A helical surface crowded with charges poses a double problem: a binder must replace the water around the polar groups it buries, and it must fit the leucines between them. Our target, a YdcH family protein from Polaromonas, presents such a surface, and our binder is an antibody Fv. All structures and effects here are model predictions, untested by experiment.

Target: MILNHSSPQRLLIQLKIEHADLNALADKAVHAPHIDELLIKRLKKRRLQLRDRISRLETSLMPIEPA

Starting design: VH: QVQLQETGGGLVQPGGSMKISCVTSGFTLSDFVMSWVRQSPGKGLEWVAEIDIEDNGYTTYYAPSVKGRFTVSRDDSQNMVYLQMNNLRAEDTGIYYCAQKGLMLPTLLYWGQGTTVTVSS VL: DIVLTQTPLTLPVSPGQRATISCRASQSDNPSGVYSINWYQQKPGQPPKLLVHADSNLASGVPARFSGSGSGTDFTLTIHPVEPEDFATYYCQQGLELPITFGGGTKLEIK

Modelled complex:
């Protein structure tokens, strides 16, 4: 039933939303009239960290394979 | 569903102290930065403090108006966030909201109903 | 600190009309020049509620009559058509850098 606690699934949805927002912000930063290289580096690092968290969470939600 | 409930507000004299709490449910508290935001007729919405996750050392940040007087803390195992307020002033009067901040972005995703702190002689 | 200036302070409109609320970012001491704006709706006796994130993306459950846009330092929230339940106060917010700051609010009023 989909009515039970879905905290991990809700977290995954939120992380993907933030990843999309972070991509848009990073794109804005690289096209800004005054390039701030430190900001761009920070945003790209956060994007990588978020991608890694999404990947780990997706893995933890996969069904356990029978032995 | 995410729920945040603030408690502990009330009347306090200038120079006094108060500790307010935020009870959380419906999400894993340890995954999120948590913020306190206050609201008053004179100042509108004002960010007060926030506390980072364990992986980032539980680092705390404060608005200049409260730095040195307020201490934010968390107990992830109890789903609690706290704000210790010392040396309170009349300008600290307002509704104090606990908010769940986005993991990597500054979006205040969910807010509690707030607890009222009144600093008056 | 990044200052957000909202205009107008109050906005009288009739249901069915378009409302446009502006938020301008200014920066006294920070060289980034890049802003991202969230919008919140607040009704009397309630906490703020997230309406728009990352300039233009609607939060879950927010009707399509709301739209956010902007670039550089100038951002807008548009409501079209205005419905009776939309009369509320609207706040813009930034937090790419601390301290998180909010606009002063725009009260949408029935005309």
């Amino acid at each position: 039933m989909i009515l039970n606690h879905s905290s991990p699934q809700r977290l995954l949805i939120q992380l993907k939303i933030e990843h999309a927002d972070l991509n848009a912000l990073a794109d804005k930063a690289v096209h800004a009239p005054h390039i701030d290289e430190l900001l761009i580096k920070r945003l790209k690092k956060r994007r990588l960290q978020l991608r890694d968290r999404i990947s780990r969470l997706e893995t933890s939600l996969m069904p356990i394979e029978p032995a | 569903q995410v729920q945040l409930q603030e408690t502990g507000g009330g009347l306090v004299q200038p120079g006094g102290s108060m500790k307010i709490s935020c009870v959380t449910s419906g999400f894993t508290l340890s995954d999120f930065v948590m913020s306190w935001v206050r609201q008053s007729p004179g100042k509108g919405l004002e960010w007060v403090a926030e506390i980072d996750i364990e992986d980032n050392g539980y680092t705390t940040y404060y608005a200049p108006s409260v730095k040195g007087r307020f201490t934010v803390s968390r107990d992830d195992s109890q789903n609690m966030v706290y704000l210790q307020m010392n040396n309170l002033r009349a300008e600290d009067t307002g509704i104090y909201y606990c908010a769940q901040k986005g993991l990597m972005l500054p979006t205040l995703l969910y807010w509690g109903q707030g607890t009222t702190v009144t600093v008056s002689s | 600190d990044i200052v957000l200036t909202q205009t107008p302070l109050t906005l009288p409109v009739s249901p069915g009309q378009r409302a446009t609320i502006s938020c301008r970012a200014s920066q006294s001491d920070n060289p980034s020049g890049v802003y991202s704006i969230n919008w919140y709706q607040q009704k009397p006796g309630q906490p703020p509620k997230l309406l728009v994130h990352a300039d233009s993306n609607l939060a879950s459950g927010v009707p399509a009559r709301f739209s956010g846009s902007g670039s550089g330092t100038d951002f807008t929230l548009t409501i079209h058509p205005v419905e009776p339940e939309d009369f509320a106060t609207y706040y813009c917010q930034q937090g790419l850098e601390l301290p998180i700051t909010f606009g002063g609010g725009t009260k949408l009023e029935i005309k």

Numbering runs sequentially along each chain. Binder residues carry VH or VL, and unprefixed residues belong to the target. At the start, the CDR-H3 backbone hydrogen-bonds to E18, VL H53 and VL N57 hydrogen-bond to D21, and CDR-L1 rests against K28, A29 and L39. Salt bridges join VH D31 to R53 and VL D55 to K28. Each round modifies the working design, the best one so far.

If the binder undergoes VL S36->V in round one, its complex is predicted to form less readily. Serine and valine alike only graze L25 and K28 from this CDR-L1 position, so the extra hydrophobic bulk buys no packing. Elsewhere, VH L105 stops packing against E18. Serine stays.

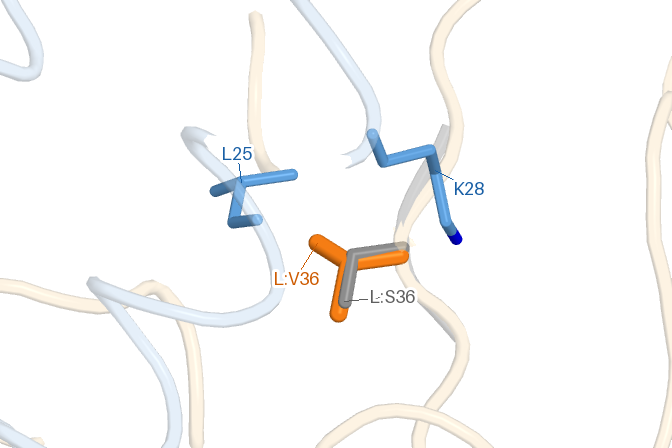
VL S36->V beside target L25 and K28, with the old side chain gray, the new one orange and target residues blue. Only one of the repeated predictions is pictured each time, with dashes for its possible hydrogen bonds; the text goes by what most predictions agree on, which may be fewer bonds.

VL E97->R is worth a look because it impairs predicted binding. This CDR-L3 glutamate only brushes R42, whereas arginine forms a salt bridge with D36. The contacts do not explain the loss, but they show that a new ion pair is no guarantee of improvement. The substitution is dropped.

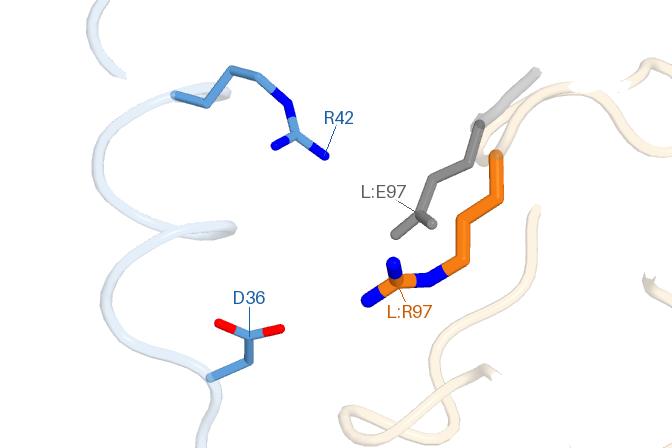
VL E97->R with target D36 and R42.

After VH G26->R, the binder is expected to bind about as before. The CDR-H1 glycine makes a backbone hydrogen bond to R10, which gives way to a glancing contact. That bond therefore seems to contribute little. The working design keeps glycine.

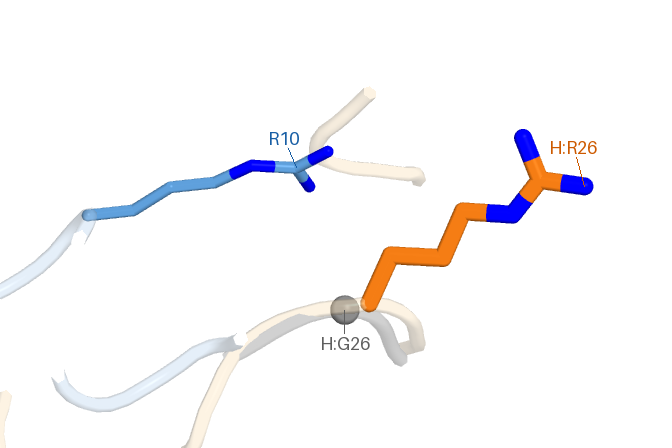
VH G26->R with target R10.

With VL H53->K + VL A54->M, the binder is predicted to rank far below the working design. The framework histidine hydrogen-bonds to D21, and the CDR-L2 alanine packs against the same residue. The variant cannot be placed reliably on the target and is discarded. Lysine could in principle pair with aspartate, so crowding by longer side chains is a plausible cause, though we cannot separate the two substitutions.

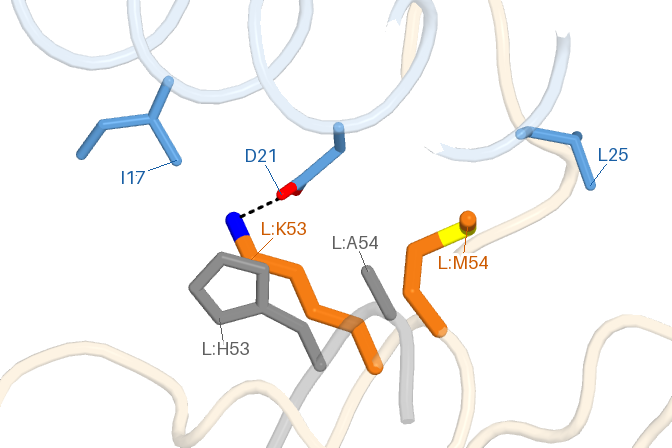
VL H53->K + VL A54->M with target I17, D21 and L25.

If we take VH L103->R + VL E97->W, the complex is expected to form far less readily. Originally, VH L103 lies against R53 and bonds to E18 through its backbone, while VL E97 skims R42. No dependable binding arrangement emerges afterwards. Arginine beside R53 may be repelled, but the bulky tryptophan could also be responsible. Neither is kept.

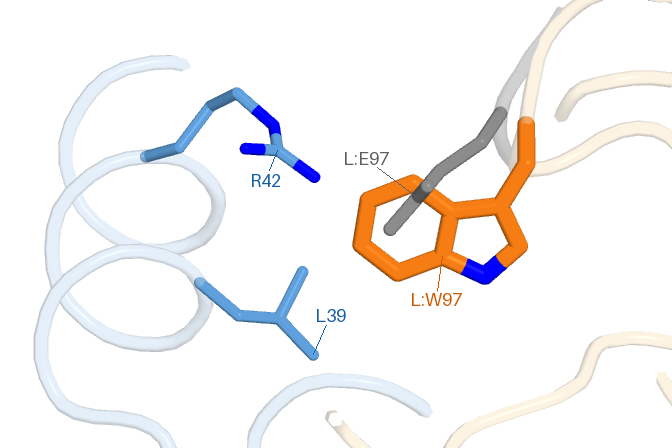
VL E97->W with target L39 and R42, the variant overlaid on the earlier design's pose.

Round six, VL P31->K + VL S36->N, deserves attention because it improves predicted binding. VL position 31 merely trades a faint contact with D36 for one with H34. The asparagine, however, packs against L25, which serine and valine hardly reach. This may explain the gain, although neither substitution is tested alone. VH L105 again loses its packing on E18, so that loss is unlikely to explain round one by itself. Both substitutions enter the working design.

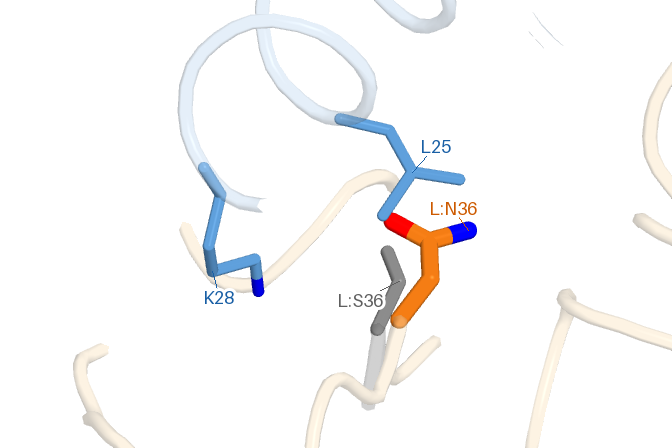
VL S36->N with target L25 and K28.

After VH M104->W + VL N36->W, the binder is predicted to bind far more loosely. In the working design, the CDR-H3 methionine sits among L22, R46, Q49 and L50, with backbone hydrogen bonds to E18 and R46. Tryptophan there loses L22 and R46, and VH L103 comes away from R53. VL W36 still packs on L25, and new packing of VH L105 on E18 and VL S32 on D36 does not compensate. One or both rigid rings may fit poorly, and the pair is dropped.

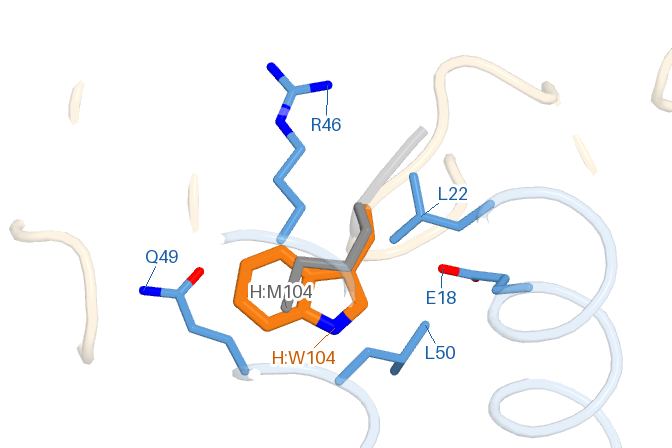
VH M104->W with target E18, L22, R46, Q49 and L50.

With VH M104->Q, the binder is expected to rank above the working design. Glutamine gives up the L22 packing and the backbone bond to R46, but it still lies against R46 and L50, holds E18 through its backbone, and now hydrogen-bonds to Q49. Around it, VH D55 gains a salt bridge with R53, VH L103 reaches L50, and the VH L105 backbone bonds to E18. A chain of roughly methionine's length with a polar tip seems to suit this partly polar patch. Glutamine is carried forward.

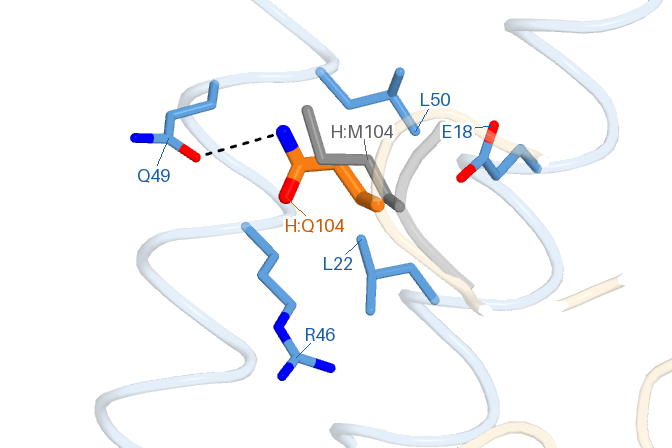
VH M104->Q with target E18, L22, R46, Q49 and L50.

If the binder undergoes VH G102->S, its complex is predicted to form about as readily. Glycine scarcely meets E18, while serine packs against it, but neighbouring VH L103 loses contact with L50. The two changes may cancel. Glycine stays.

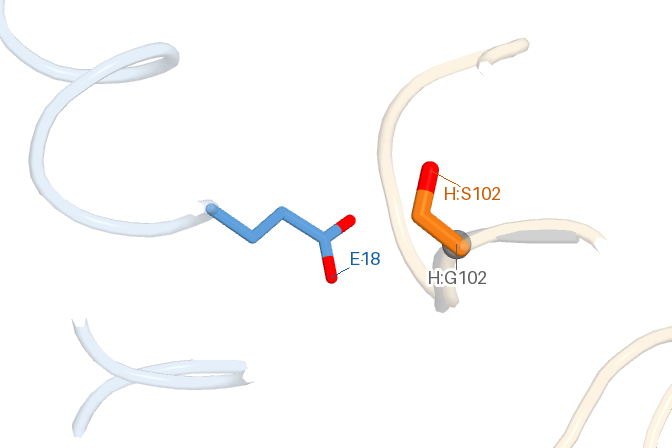
VH G102->S with target E18.

VH L105->F + VL Y35->I is worth examining because it severely impairs predicted binding. The leucine packs against E18, D21 and L22 and bonds to E18 through its backbone, while VL Y35 makes a backbone hydrogen bond to K28. The variant sits differently on the target, and neither new residue holds a lasting contact. Either substitution could have unseated it, and both are discarded.

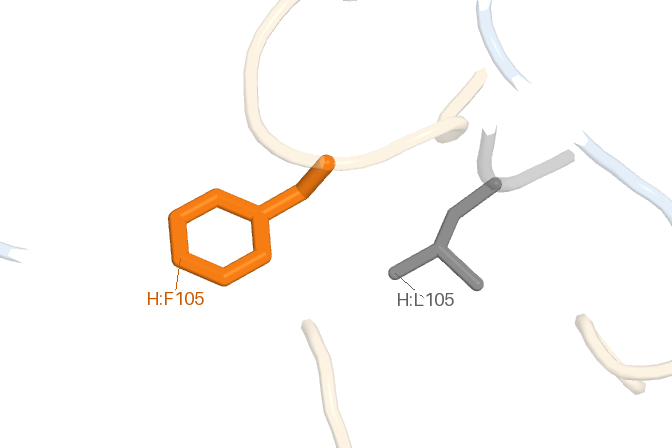
VH L105->F, the old binder overlaid on the new pose, with no target residue near enough to draw.

After VH Q104->A + VH L105->N, the binder is predicted to bind more loosely. Both positions keep their backbone bonds to E18, and asparagine adds a bond to the E18 backbone. But alanine retains L50 without R46 or Q49, and the leucine's packing disappears. Both salt bridges to R53 also go, and VH L103 exchanges L50 for L11 and Q14. Holding E18 appears insufficient without the surrounding side-chain contacts. The working design stands.

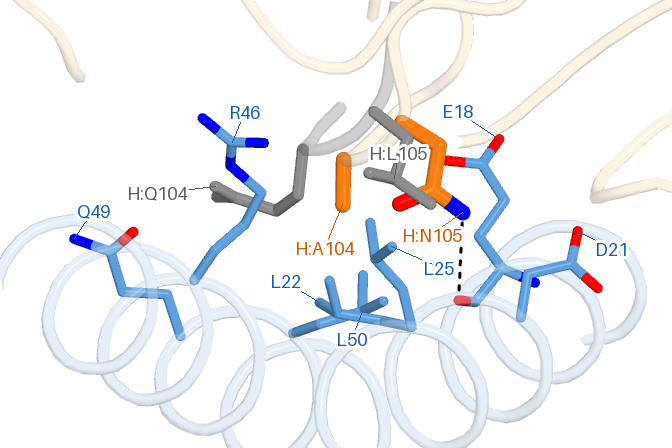
VH Q104->A + VH L105->N with target E18, D21, L22, R46, Q49 and L50.

With VH L105->Y, the binder is predicted to rank far below the working design. Leucine's fit against E18, D21 and L22 gives way to a complex too uncertain to read. This round isolates the position, and it suggests that a large aromatic ring has no room there. Leucine stays.

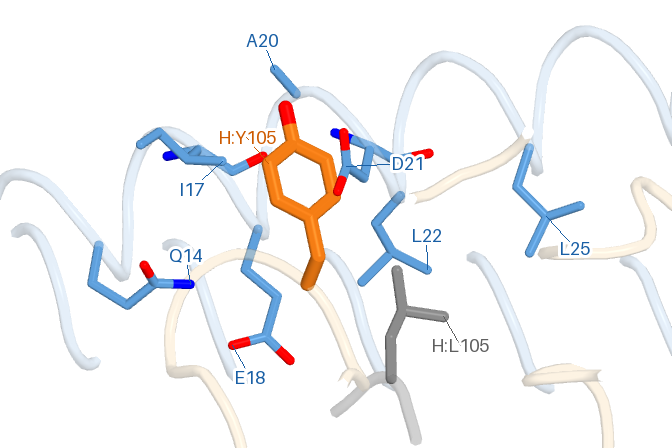
VH L105->Y near target E18, D21 and L22, the variant overlaid on the earlier design's pose.

If the binder receives VH F27->Y + VH L105->K, its complex is expected to form far less readily. VH F27 has no persistent target contact to lose, and the variant finds no convincing placement. Lysine might seem a natural partner for E18 and D21, but it may be costly to bury where leucine meets L22. That suspicion fits the other results at VH position 105, without clearing the tyrosine. Neither is kept.

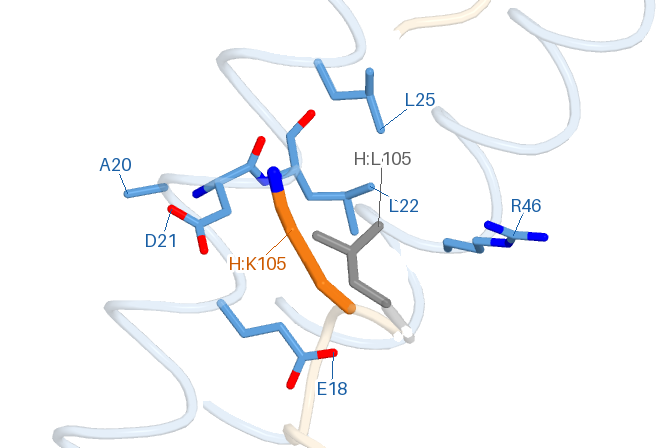
VH L105->K near target E18, D21, L22 and R46, the variant overlaid on the earlier design's pose.

VL K31->Y + VL N57->Y merits a look because it greatly weakens predicted binding. VL position 31 loses its light contacts with H34 and D36, and the CDR-L2 asparagine's hydrogen bond to D21 becomes a marginal touch. VH Q104 gains packing on L22, while VH G26 loses its bond to R10. Depriving D21 of a partner is a plausible cause, though it is not isolated. The pair is dropped.

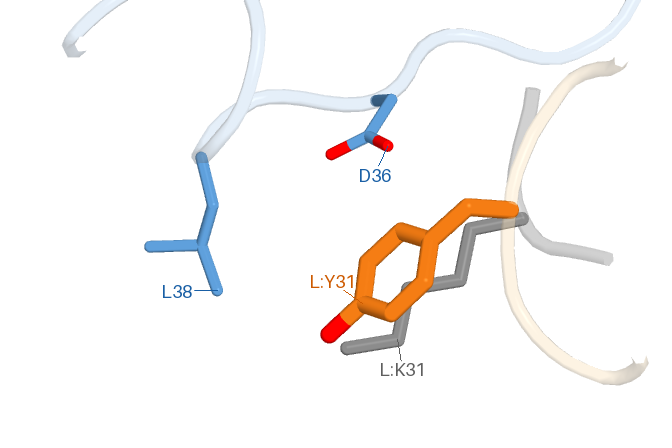
VL K31->Y with target D36 and L38.

After VH G102->H, the binder is expected to bind far more loosely. Glycine only brushes E18, yet with histidine no trustworthy complex emerges. Since serine is tolerated, the position probably has room only for a small residue. Glycine stays.

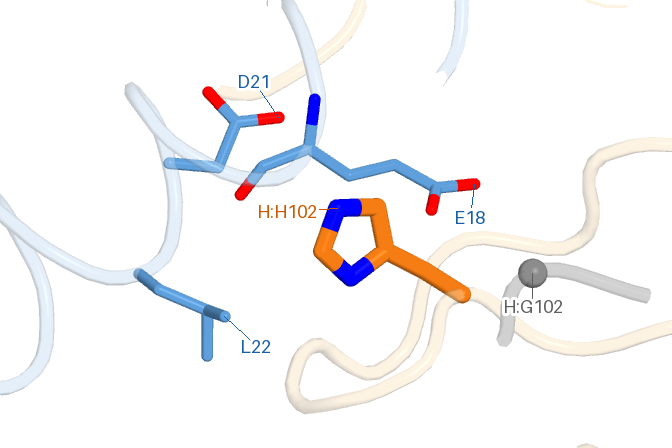
VH G102->H with target E18, D21 and L22.

The best design overall comes from round eight and carries VL P31->K + VL S36->N + VH M104->Q. It is predicted to bind far better than the start, with a confidently modelled interface.

Final design: VH: QVQLQETGGGLVQPGGSMKISCVTSGFTLSDFVMSWVRQSPGKGLEWVAEIDIEDNGYTTYYAPSVKGRFTVSRDDSQNMVYLQMNNLRAEDTGIYYCAQKGLQLPTLLYWGQGTTVTVSS VL: DIVLTQTPLTLPVSPGQRATISCRASQSDNKSGVYNINWYQQKPGQPPKLLVHADSNLASGVPARFSGSGSGTDFTLTIHPVEPEDFATYYCQQGLELPITFGGGTKLEIK

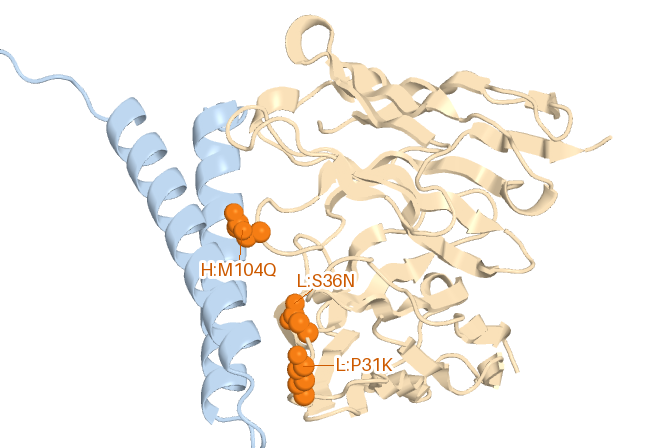
The whole final complex, with the target pale blue, the binder pale orange and the side chains that differ from the start as orange spheres.

For this target, the predictions favor a CDR-H3 whose backbone holds E18 from VH positions 103 to 105. VH L103 packs against L15, L50 and R53. VH position 104 does best with glutamine, slender enough to lie along R46 and L50 and able to hydrogen-bond to Q49. VH position 105 favors leucine, and VH position 102 a small residue. VH D31 and VH D55 supply acidic partners for R53.

On VL, the favored design keeps compact residues around D21, with VL H53 and VL N57 as hydrogen-bond partners and VL A54 packing alongside. VL D55 pairs with K28, VL V34 covers K28, A29 and L39, and VL L96 meets L25, as does VL N36, whose predicted benefit is seen only together with VL K31.

The predictions argue most directly against rings at VH positions 102 and 105, valine at VL position 36 and arginine at VL position 97. Paired substitutions also caution against bulk around D21 and positive charges in place of the contacting CDR-H3 leucines. Modest changes that preserve the existing packing are expected to serve this site best.